# Reading a nanobody interface on a DUF695 protein, swap by swap

The surface this nanobody covers is a stretch of beta sheet, its adjoining loops and a neighbouring helix on a DUF695 domain-containing protein from Planctomycetaceae. It mixes hydrophobic side chains with plenty of acidic ones.

Target sequence: MTEQPHEPEQEWLTATAMEDEYSVLFRLLPEIPQDISTADFPARVEIIWSYTSPNATGMPGPEDQQQMNQFEEQLVEIWLKTGLGHLTMLITGNQICEWQWYLRDAELALQVLNEALADAAPLPIEFHTEADPDWYAYSNFMEQVTA

Starting nanobody: QVQLVETGGGLVQPGGSLRLSCTASGIMIIRFAMNWVRQAPGKGLEWLSGISAFGGRTYYADSVKGRFTISRDNAKNTLYLQMNSLQPDDTAVYFCAKAKRRGSGGGLGLLELGYWGQGTQVTVSS

The two are predicted to dock like this:
């Protein structure tokens, strides 16, 4: 089995942990990009995708994985490539996939997303936002994982 | 094996302050909404406060808002409850509790709590 995510160009760190009896896979931005100021992306947004695992592993089945991959690619197009934000964490397992982004402006970015999804079927997602101009949630978590 | 251990309880006079701690092992508390709950003698469970996963969104029951402050030190894997202006009605066993699932919002009902510790006794008496 491969030990790396299938997205090698992103320099992501991969880690695993157990939650109860389920494996949880982490894909993590290894460090803050040197060419950005975290104060320019002060809005941390968690996107929570709920799925039902088809087996005992707690991981998404192929159809859910395909939908989540398409959604992530769309976020890359509308947020990363436009300069609106940076993805820092992807956490998958135990019926939940979670993306954590840092955005210039959460309201604008969510408006852009809503427009991009206007004709799509509803997705099983919810959003949580907070101000984190120092990217503390990210850096504190990375300290725990790499310690 | 998940373990939550509350400390910092004790006897305090009315108007006093205490800081409760909840140290976790077997999980990283940053990944979950964390909560404080109490049970007064002969009473049911009362949700007091919550803090969101990864973040600093905090929630308080009206009975403690302005007097209690929830916080956490993710590096120490420890949740705190700073309790000020304590009154005899605050006498209870205090528990920390984690949300049932990763990704749950903070501050919602006892039914979303999946695991909690043994509790620490707080007694407010002259």
């Amino acid at each position: 089995m491969t030990e790396q995510p299938h997205e090698p160009e992103q320099e992501w760190l991969t880690a695993t942990a157990m939650e109860d009896e389920y494996s949880v896979l982490f894909r993590l931005l290894p460090e803050i990009p040197q060419d950005i100021s975290t104060a320019d992306f002060p809005a941390r947004v968690e996107i929570i995708w709920s799925y039902t695992s088809p087996n005992a592993t707690g991981m998404p089945g192929p159809e859910d994985q395909q939908q989540m991959n398409q959604f992530e690619e769309q976020l890359v197009e509308i947020w990363l490539k436009t300069g609106l934000g940076h993805l820092t964490m992807l956490i998958t397992g135990n019926q939940i996939c979670e993306w954590q982004w840092y955005l210039r402006d959460a309201e604008l970015a969510l408006q852009v997303l809503n427009e991009a999804l206007a004709d799509a079927a509803p997705l099983p997602i919810e959003f949580h936002t907070e101000a984190d101009p120092d990217w503390y949630a990210y850096s504190n978590f990375m300290e725990q994982v790499t310690a | 094996q998940v373990q939550l251990v509350e400390t910092g309880g004790g006897l305090v006079q009315p108007g006093g302050s205490l800081r409760l701690s909840c140290t976790a092992s077997g999980i990283m508390i940053i990944r979950f909404a964390m909560n404080w709950v109490r049970q007064a003698p002969g009473k049911g469970l009362e949700w007091l406060s919550g803090i969101s996963a990864f973040g600093g969104r905090t929630y308080y029951a009206d009975s403690v808002k302005g007097r209690f402050t929830i916080s956490r030190d993710n590096a120490k894997n420890t949740l705190y409850l700073q309790m000020n202006s304590l009154q005899p009605d605050d006498t209870a066993v205090y528990f920390c509790a984690k949300a049932k699932r990763r990704g749950s919002g903070g501050g919602l009902g006892l039914l979303e709590l999946g695991y909690w510790g043994q509790g620490t006794q707080v007694t407010v008496s002259s």

All structures and binding outcomes here are predictions, with no measured affinities behind them. Residues are numbered sequentially along each chain, not by an antibody scheme. Each step is built on the current lead and compared with it.

## 1. F54Y and G55L

Together, F54Y and G55L in the binder's CDR2 are expected to raise affinity greatly. The starting nanobody cannot be placed reliably on the target, but this variant can. Tyr54 lies against target Arg44, Ala137 and Phe141 and hydrogen bonds to Gln100, while Leu55 covers target Glu130, Asp132, Tyr136 and Ala137.

The pair plausibly fills the space where sheet meets helix, though this step cannot divide the credit. Both swaps carry forward.

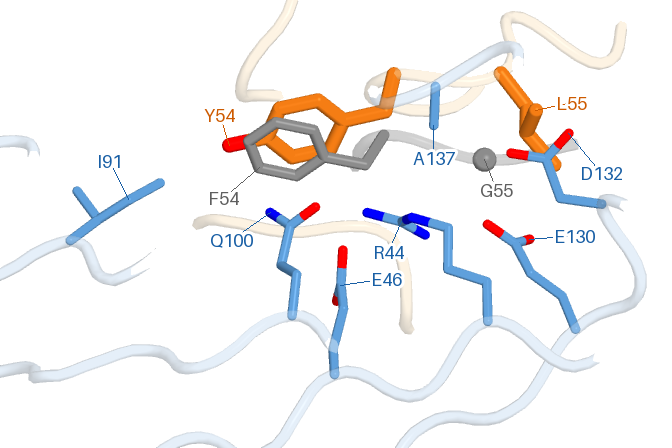
F54Y and G55L, with old side chains in gray, new ones in orange and target residues, including Arg44, Gln100 and Glu130, in blue. Only one of the repeated predictions is pictured each time, with dashes for its possible hydrogen bonds; some don't hold up in repeat predictions, and the text doesn't count them.

## 2. M28Q

In the M28Q variant, the binder's predicted hold is much weaker. Met28 in CDR1 rests on Phe141 and Gln144 of the target helix, and with glutamine no dependable binding mode emerges. The two side chains are similar in length, so the likely problem is a polar amide where a greasy tip belongs.

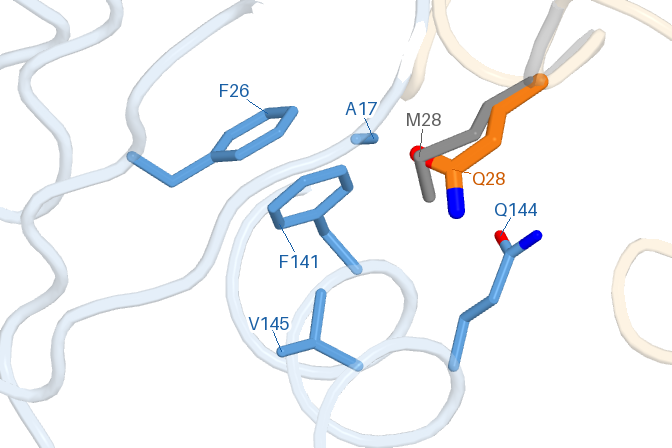
M28Q overlaid on the earlier pose, near target Phe26, Phe141 and Gln144.

## 3. L111E

L111E appears to impair modelled binding severely. Leu111 in CDR3 makes no consistent contact with the target, yet the variant loses its defined placement. The contacts don't explain this; an effect on the loop's shape is one possibility.

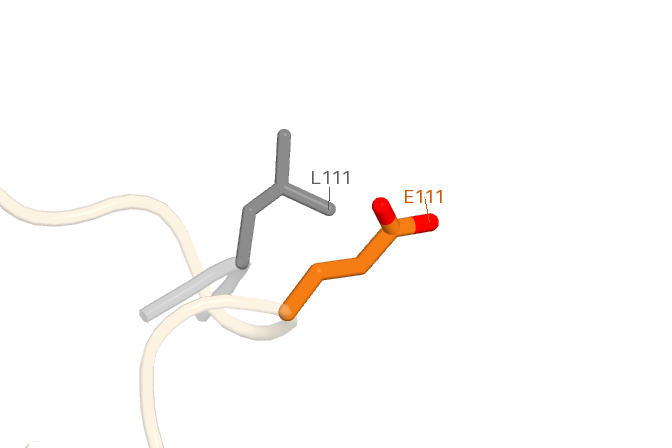
L111E overlaid on the earlier pose, with no target residue close enough to draw.

## 4. Y54I

Computed affinity following Y54I turns out far lower, and the docking becomes uncertain. Isoleucine is hydrophobic, but it has neither the ring that spans target Arg44, Ala137 and Phe141 nor a hydroxyl for Gln100.

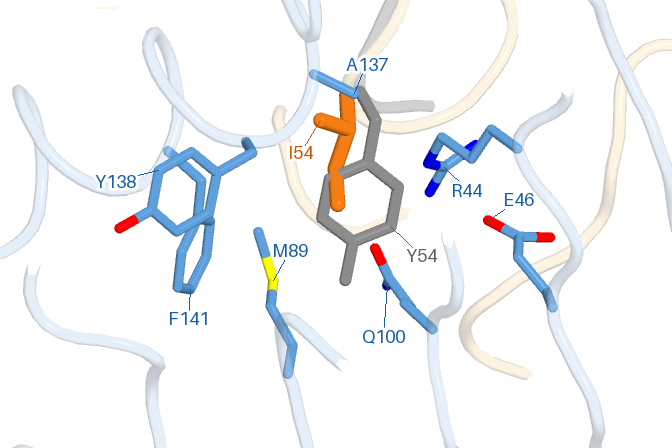
Y54I among target Arg44, Gln100, Ala137 and Phe141.

## 5. Y54F

According to the prediction, Y54F makes the binder much worse at holding the target. The ring stays, as does binder Leu55, yet the complex no longer settles into a reliable arrangement. This isolates the tyrosine hydroxyl, whose value probably lies in its hydrogen bond to target Gln100.

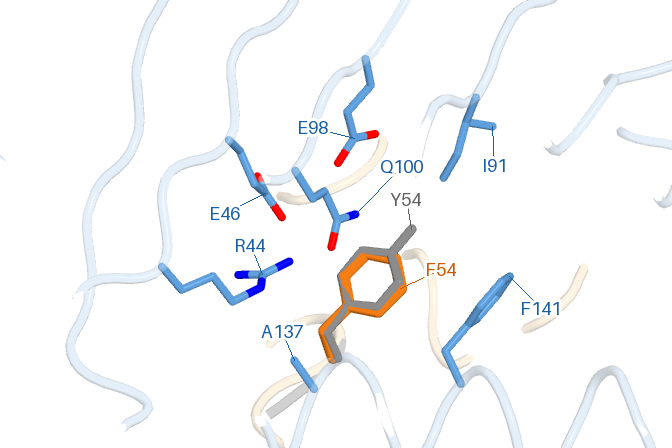
Y54F overlaid on the earlier pose, beside target Arg44, Gln100 and Phe141.

## 6. G26K

G26K in CDR1 is expected to raise affinity. Glycine and lysine make the same backbone-to-backbone hydrogen bond with target Asp20, and elsewhere binder Arg102 gains contact with target Asn94. A positive charge may suit this acidic loop, although the lysine shows no salt bridge. Lys26 joins Tyr54 and Leu55 in the current lead.

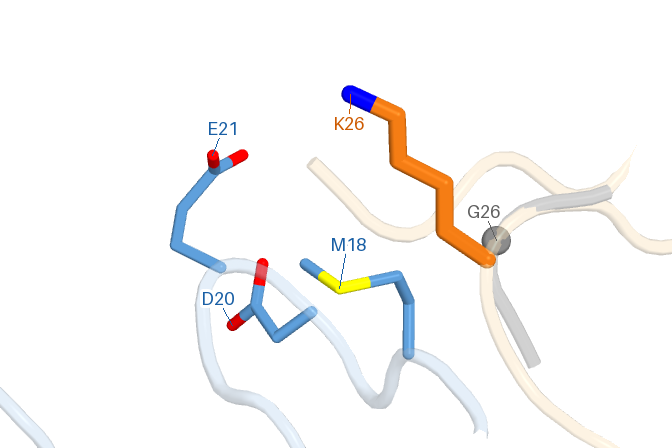
G26K beside target Met18, Asp20 and Glu21.

## 7. K26G and L55I

With K26G and L55I, the binder's modelled hold is much weaker, and its position is unresolved. Restoring Gly26 alone would just return the step 1 design, which docks well, so the lost placement points to L55I. Isoleucine branches closer to the backbone and may not fit against target Glu130 and Tyr136 as leucine does.

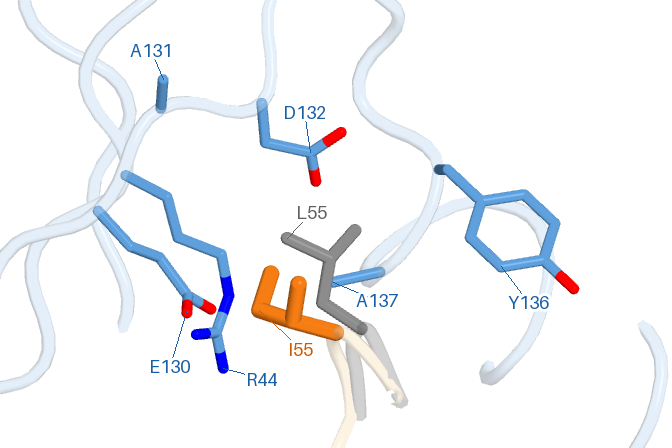
L55I overlaid on the earlier pose, near target Glu130, Asp132 and Tyr136.

## 8. M28V and R102N

M28V with R102N appears to damage predicted binding badly, leaving no trustworthy pose. In the current lead, Met28 touches target Phe141 and Gln144. Arg102 in CDR3 forms a salt bridge with target Glu19, hydrogen bonds to the Asn94 backbone and leans on Ile96. Both replacements are shorter and asparagine also drops the charge, so either could be responsible.

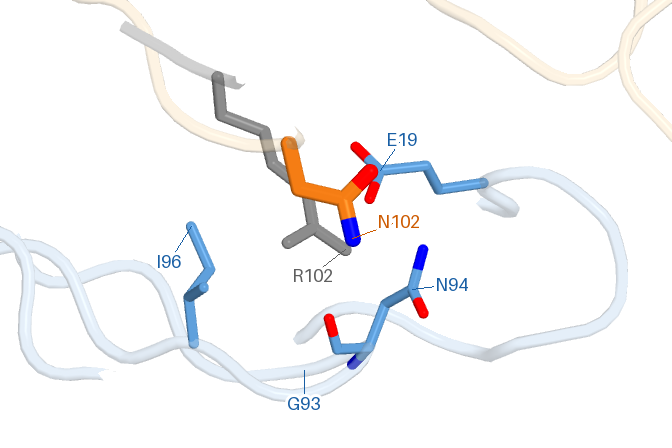
R102N overlaid on the earlier pose, with target Glu19, Gly93, Asn94 and Ile96.

## 9. S104A

Predicted affinity following S104A turns out about the same. Alanine gives up the serine's side-chain hydrogen bonds to target Arg44 and Glu46 and its contact with His128, while binder Arg102 eases off target Asn94. The backbone hydrogen bond to Glu46 survives. The hydroxyl may gain little by trading water for protein partners. The current lead keeps Ser104.

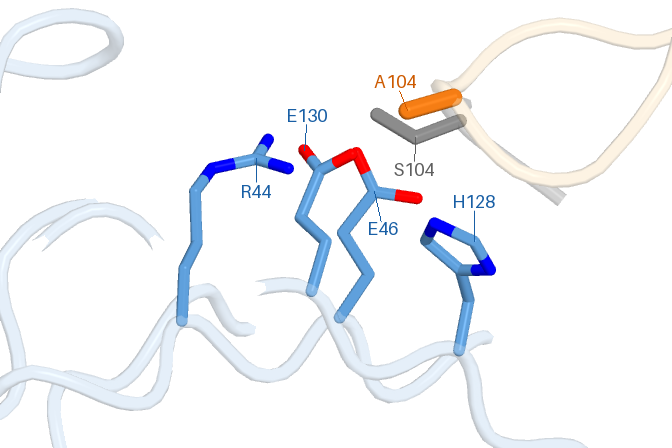
S104A facing target Arg44, Glu46 and His128.

## 10. F32Y

F32Y is predicted to make the binder far worse at holding the target. Phe32 in CDR1 sits against target Glu19, and the tyrosine variant finds no convincing placement. The added hydroxyl may crowd this spot or be buried without a suitable partner.

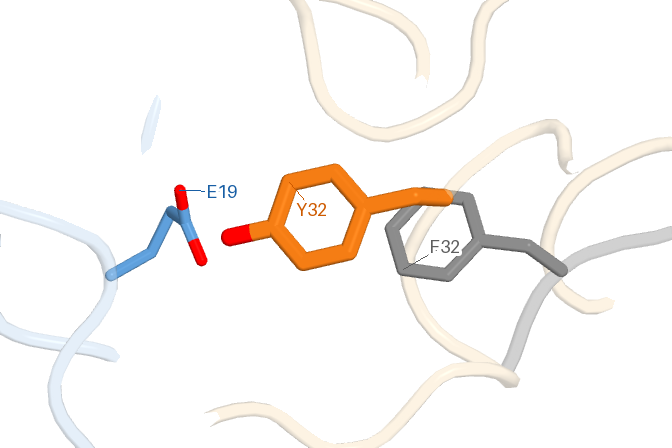
F32Y next to target Glu19.

## 11. R31M

R31M in CDR1 is expected to increase affinity. Arg31 forms a salt bridge with target Glu19 and lies against Phe26 and Phe141; methionine keeps only the aromatic contacts. An uncharged chain probably suits those rings better, and binder Arg102 still pairs with Glu19.

The neighbours adjust too. Binder Ile27 reaches target Glu19, binder Met28 leaves target Phe141, and Arg102 trades target Asn94 for hydrogen bonds to the Ile91 and Ile96 backbones. Met31 carries forward.

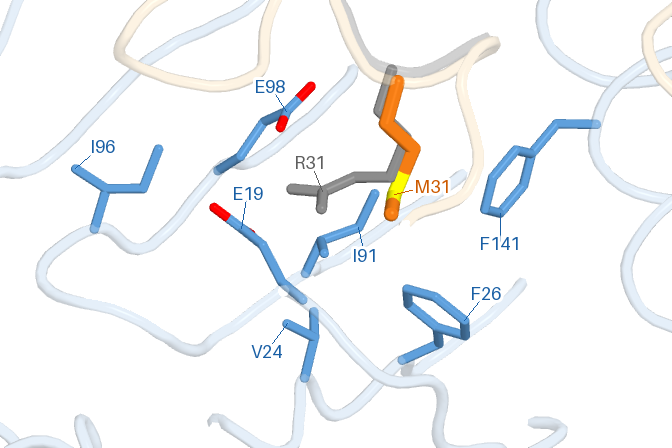
R31M among target Glu19, Phe26, Ile91 and Phe141.

## 12. Y54I with Lys26 and Met31 present

In this Y54I variant, the computed hold is again much weaker. This time a pose is available to inspect: Ile54 still touches target Arg44 and Ala137 but misses Gln100 and Phe141. That supports the idea that this site needs tyrosine's reach. A new contact between binder Arg102 and target Glu98 does not compensate.

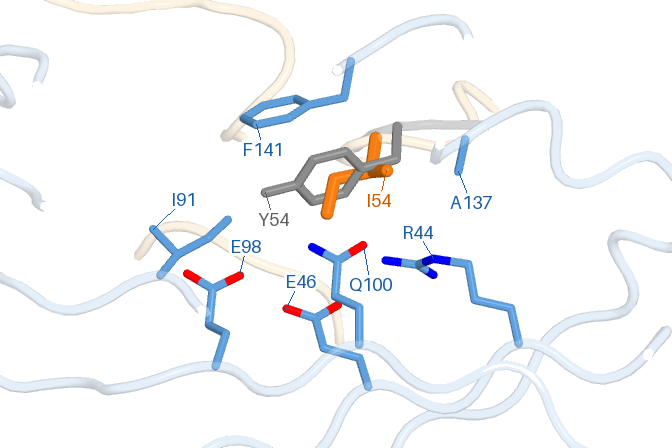
Y54I with target Arg44, Gln100, Ala137 and Phe141.

## 13. G103S and S104D

G103S with S104D appears to impair modelled binding. Gly103 only grazes target Glu46 and Glu98, whereas Ser103 hydrogen bonds to His128. Asp104 gains a salt bridge with target Arg44 but also sits near Glu46 and Glu130, and binder Arg102 loses its bond to the target Ile91 backbone. Repulsion between the acids may outweigh the new bonds, though the two swaps are not separated here.

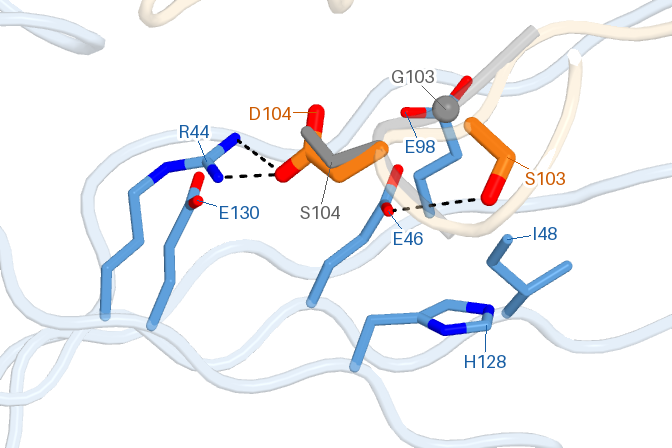
G103S and S104D near target Arg44, Glu46, His128 and Glu130.

## 14. Y54F and L55G

Computed affinity following Y54F and L55G turns out far lower. Phe54 contacts target Ile91, Gln100 and Phe141 but cannot make the hydrogen bond. Gly55 merely brushes target Arg44 and Glu130, vacating the surface leucine covered. Binder Met31 also loses target Phe141, and binder Ser104 its bond to Arg44. The CDR1 swaps evidently cannot make up for the starting CDR2.

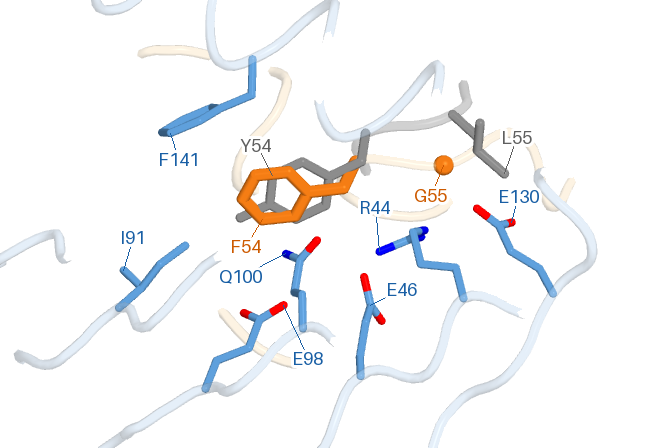
Y54F and L55G beside target Arg44, Gln100, Glu130 and Phe141.

## 15. I27K and L55K

According to the prediction, I27K with L55K makes the binder much worse at holding the target. Lys27 exchanges contact with target Glu19 for a salt bridge to Asp20. Lys55 stays against target Glu130 and Asp132 and bonds to the Ala131 backbone, but lets go of Tyr136 and Ala137.

Despite some gains elsewhere, the hydrogen bonds from binder Lys26 to target Asp20 and binder Tyr54 to target Gln100 disappear. Complementary charge seems a poor substitute for fit, whichever swap is at fault.

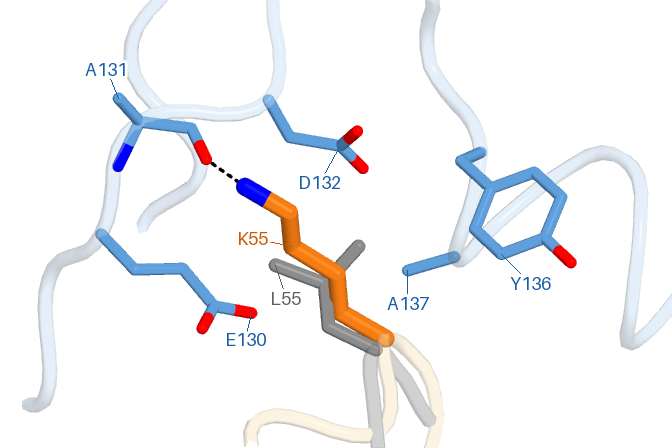
L55K near target Glu130, Ala131, Asp132 and Tyr136.

## 16. I27N

I27N is expected to lower affinity sharply. Ile27 rests against target Glu19, whereas asparagine finds no lasting partner. The whole binder shifts, costing Val2 its contact with target Asp20 and Tyr54 its bond to target Gln100. Ile27 may therefore help set the binding orientation.

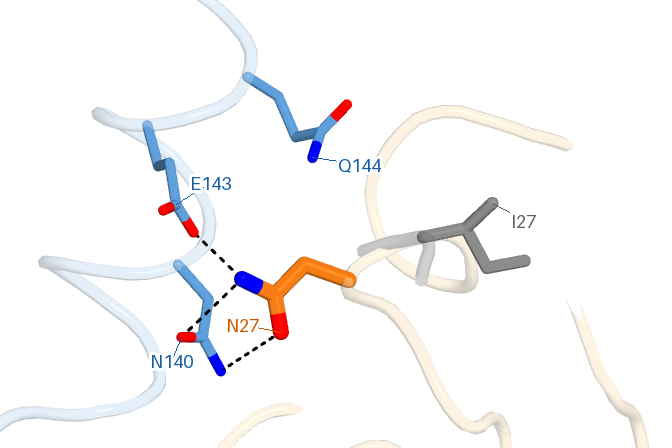
I27N with the old binder overlaid on the new pose, near target Asn140, Glu143 and Gln144.

## 17. G103E

In the G103E variant, the predicted hold is much weaker. Unlike glycine, glutamate reaches target Ile48 and hydrogen bonds to His128, but it also brings negative charge close to Glu126. Binder Arg101 loses its salt bridge to that residue, and binder Tyr54 and Ser104 lose some packing. Both charge and bulk could contribute.

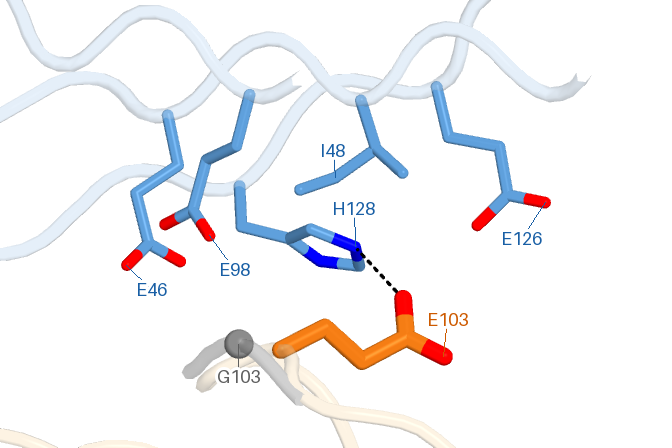
G103E among target Glu46, Ile48, Glu126 and His128.

## What this target wants from a binder

The best design in the series is the step 11 variant, carrying G26K, R31M, F54Y and G55L. It has a well-defined modelled interface and is predicted to bind far better than the start.

Final sequence: QVQLVETGGGLVQPGGSLRLSCTASKIMIIMFAMNWVRQAPGKGLEWLSGISAYLGRTYYADSVKGRFTISRDNAKNTLYLQMNSLQPDDTAVYFCAKAKRRGSGGGLGLLELGYWGQGTQVTVSS

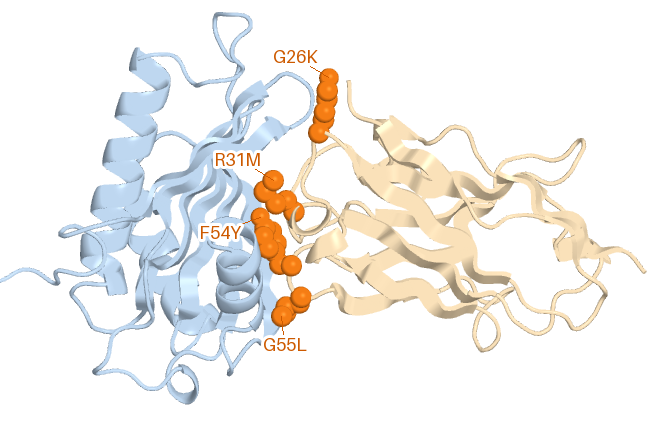
The final complex, with the target pale blue, the binder pale orange and the side chains that differ from the start as orange spheres.

In CDR2, the predictions favor tyrosine at 54, with its ring against target Arg44 and Phe141 and its hydroxyl on Gln100. Beside it they favor leucine at 55, spanning target Glu130 and Tyr136. Even close relatives fare badly at both positions.

In CDR1, they favor hydrophobic side chains: Met28 and Met31 at the target's Phe26 and Phe141 patch, and Ile27 and Phe32 against Glu19. Lysine beats glycine at 26, next to the acidic loop.

In CDR3, the favored design pairs Arg101 with target Glu126, and Arg102 with target Glu19 and Glu98, though neither arginine is tested alone. It keeps Gly103 and Leu111, and position 104 accepts serine or alanine.

The predictions argue against acids at binder positions 103, 104 and 111, although the evidence at 104 comes from a double swap. They also disfavor making CDR1's hydrophobic contacts more polar, or adding a salt bridge at the expense of existing fit.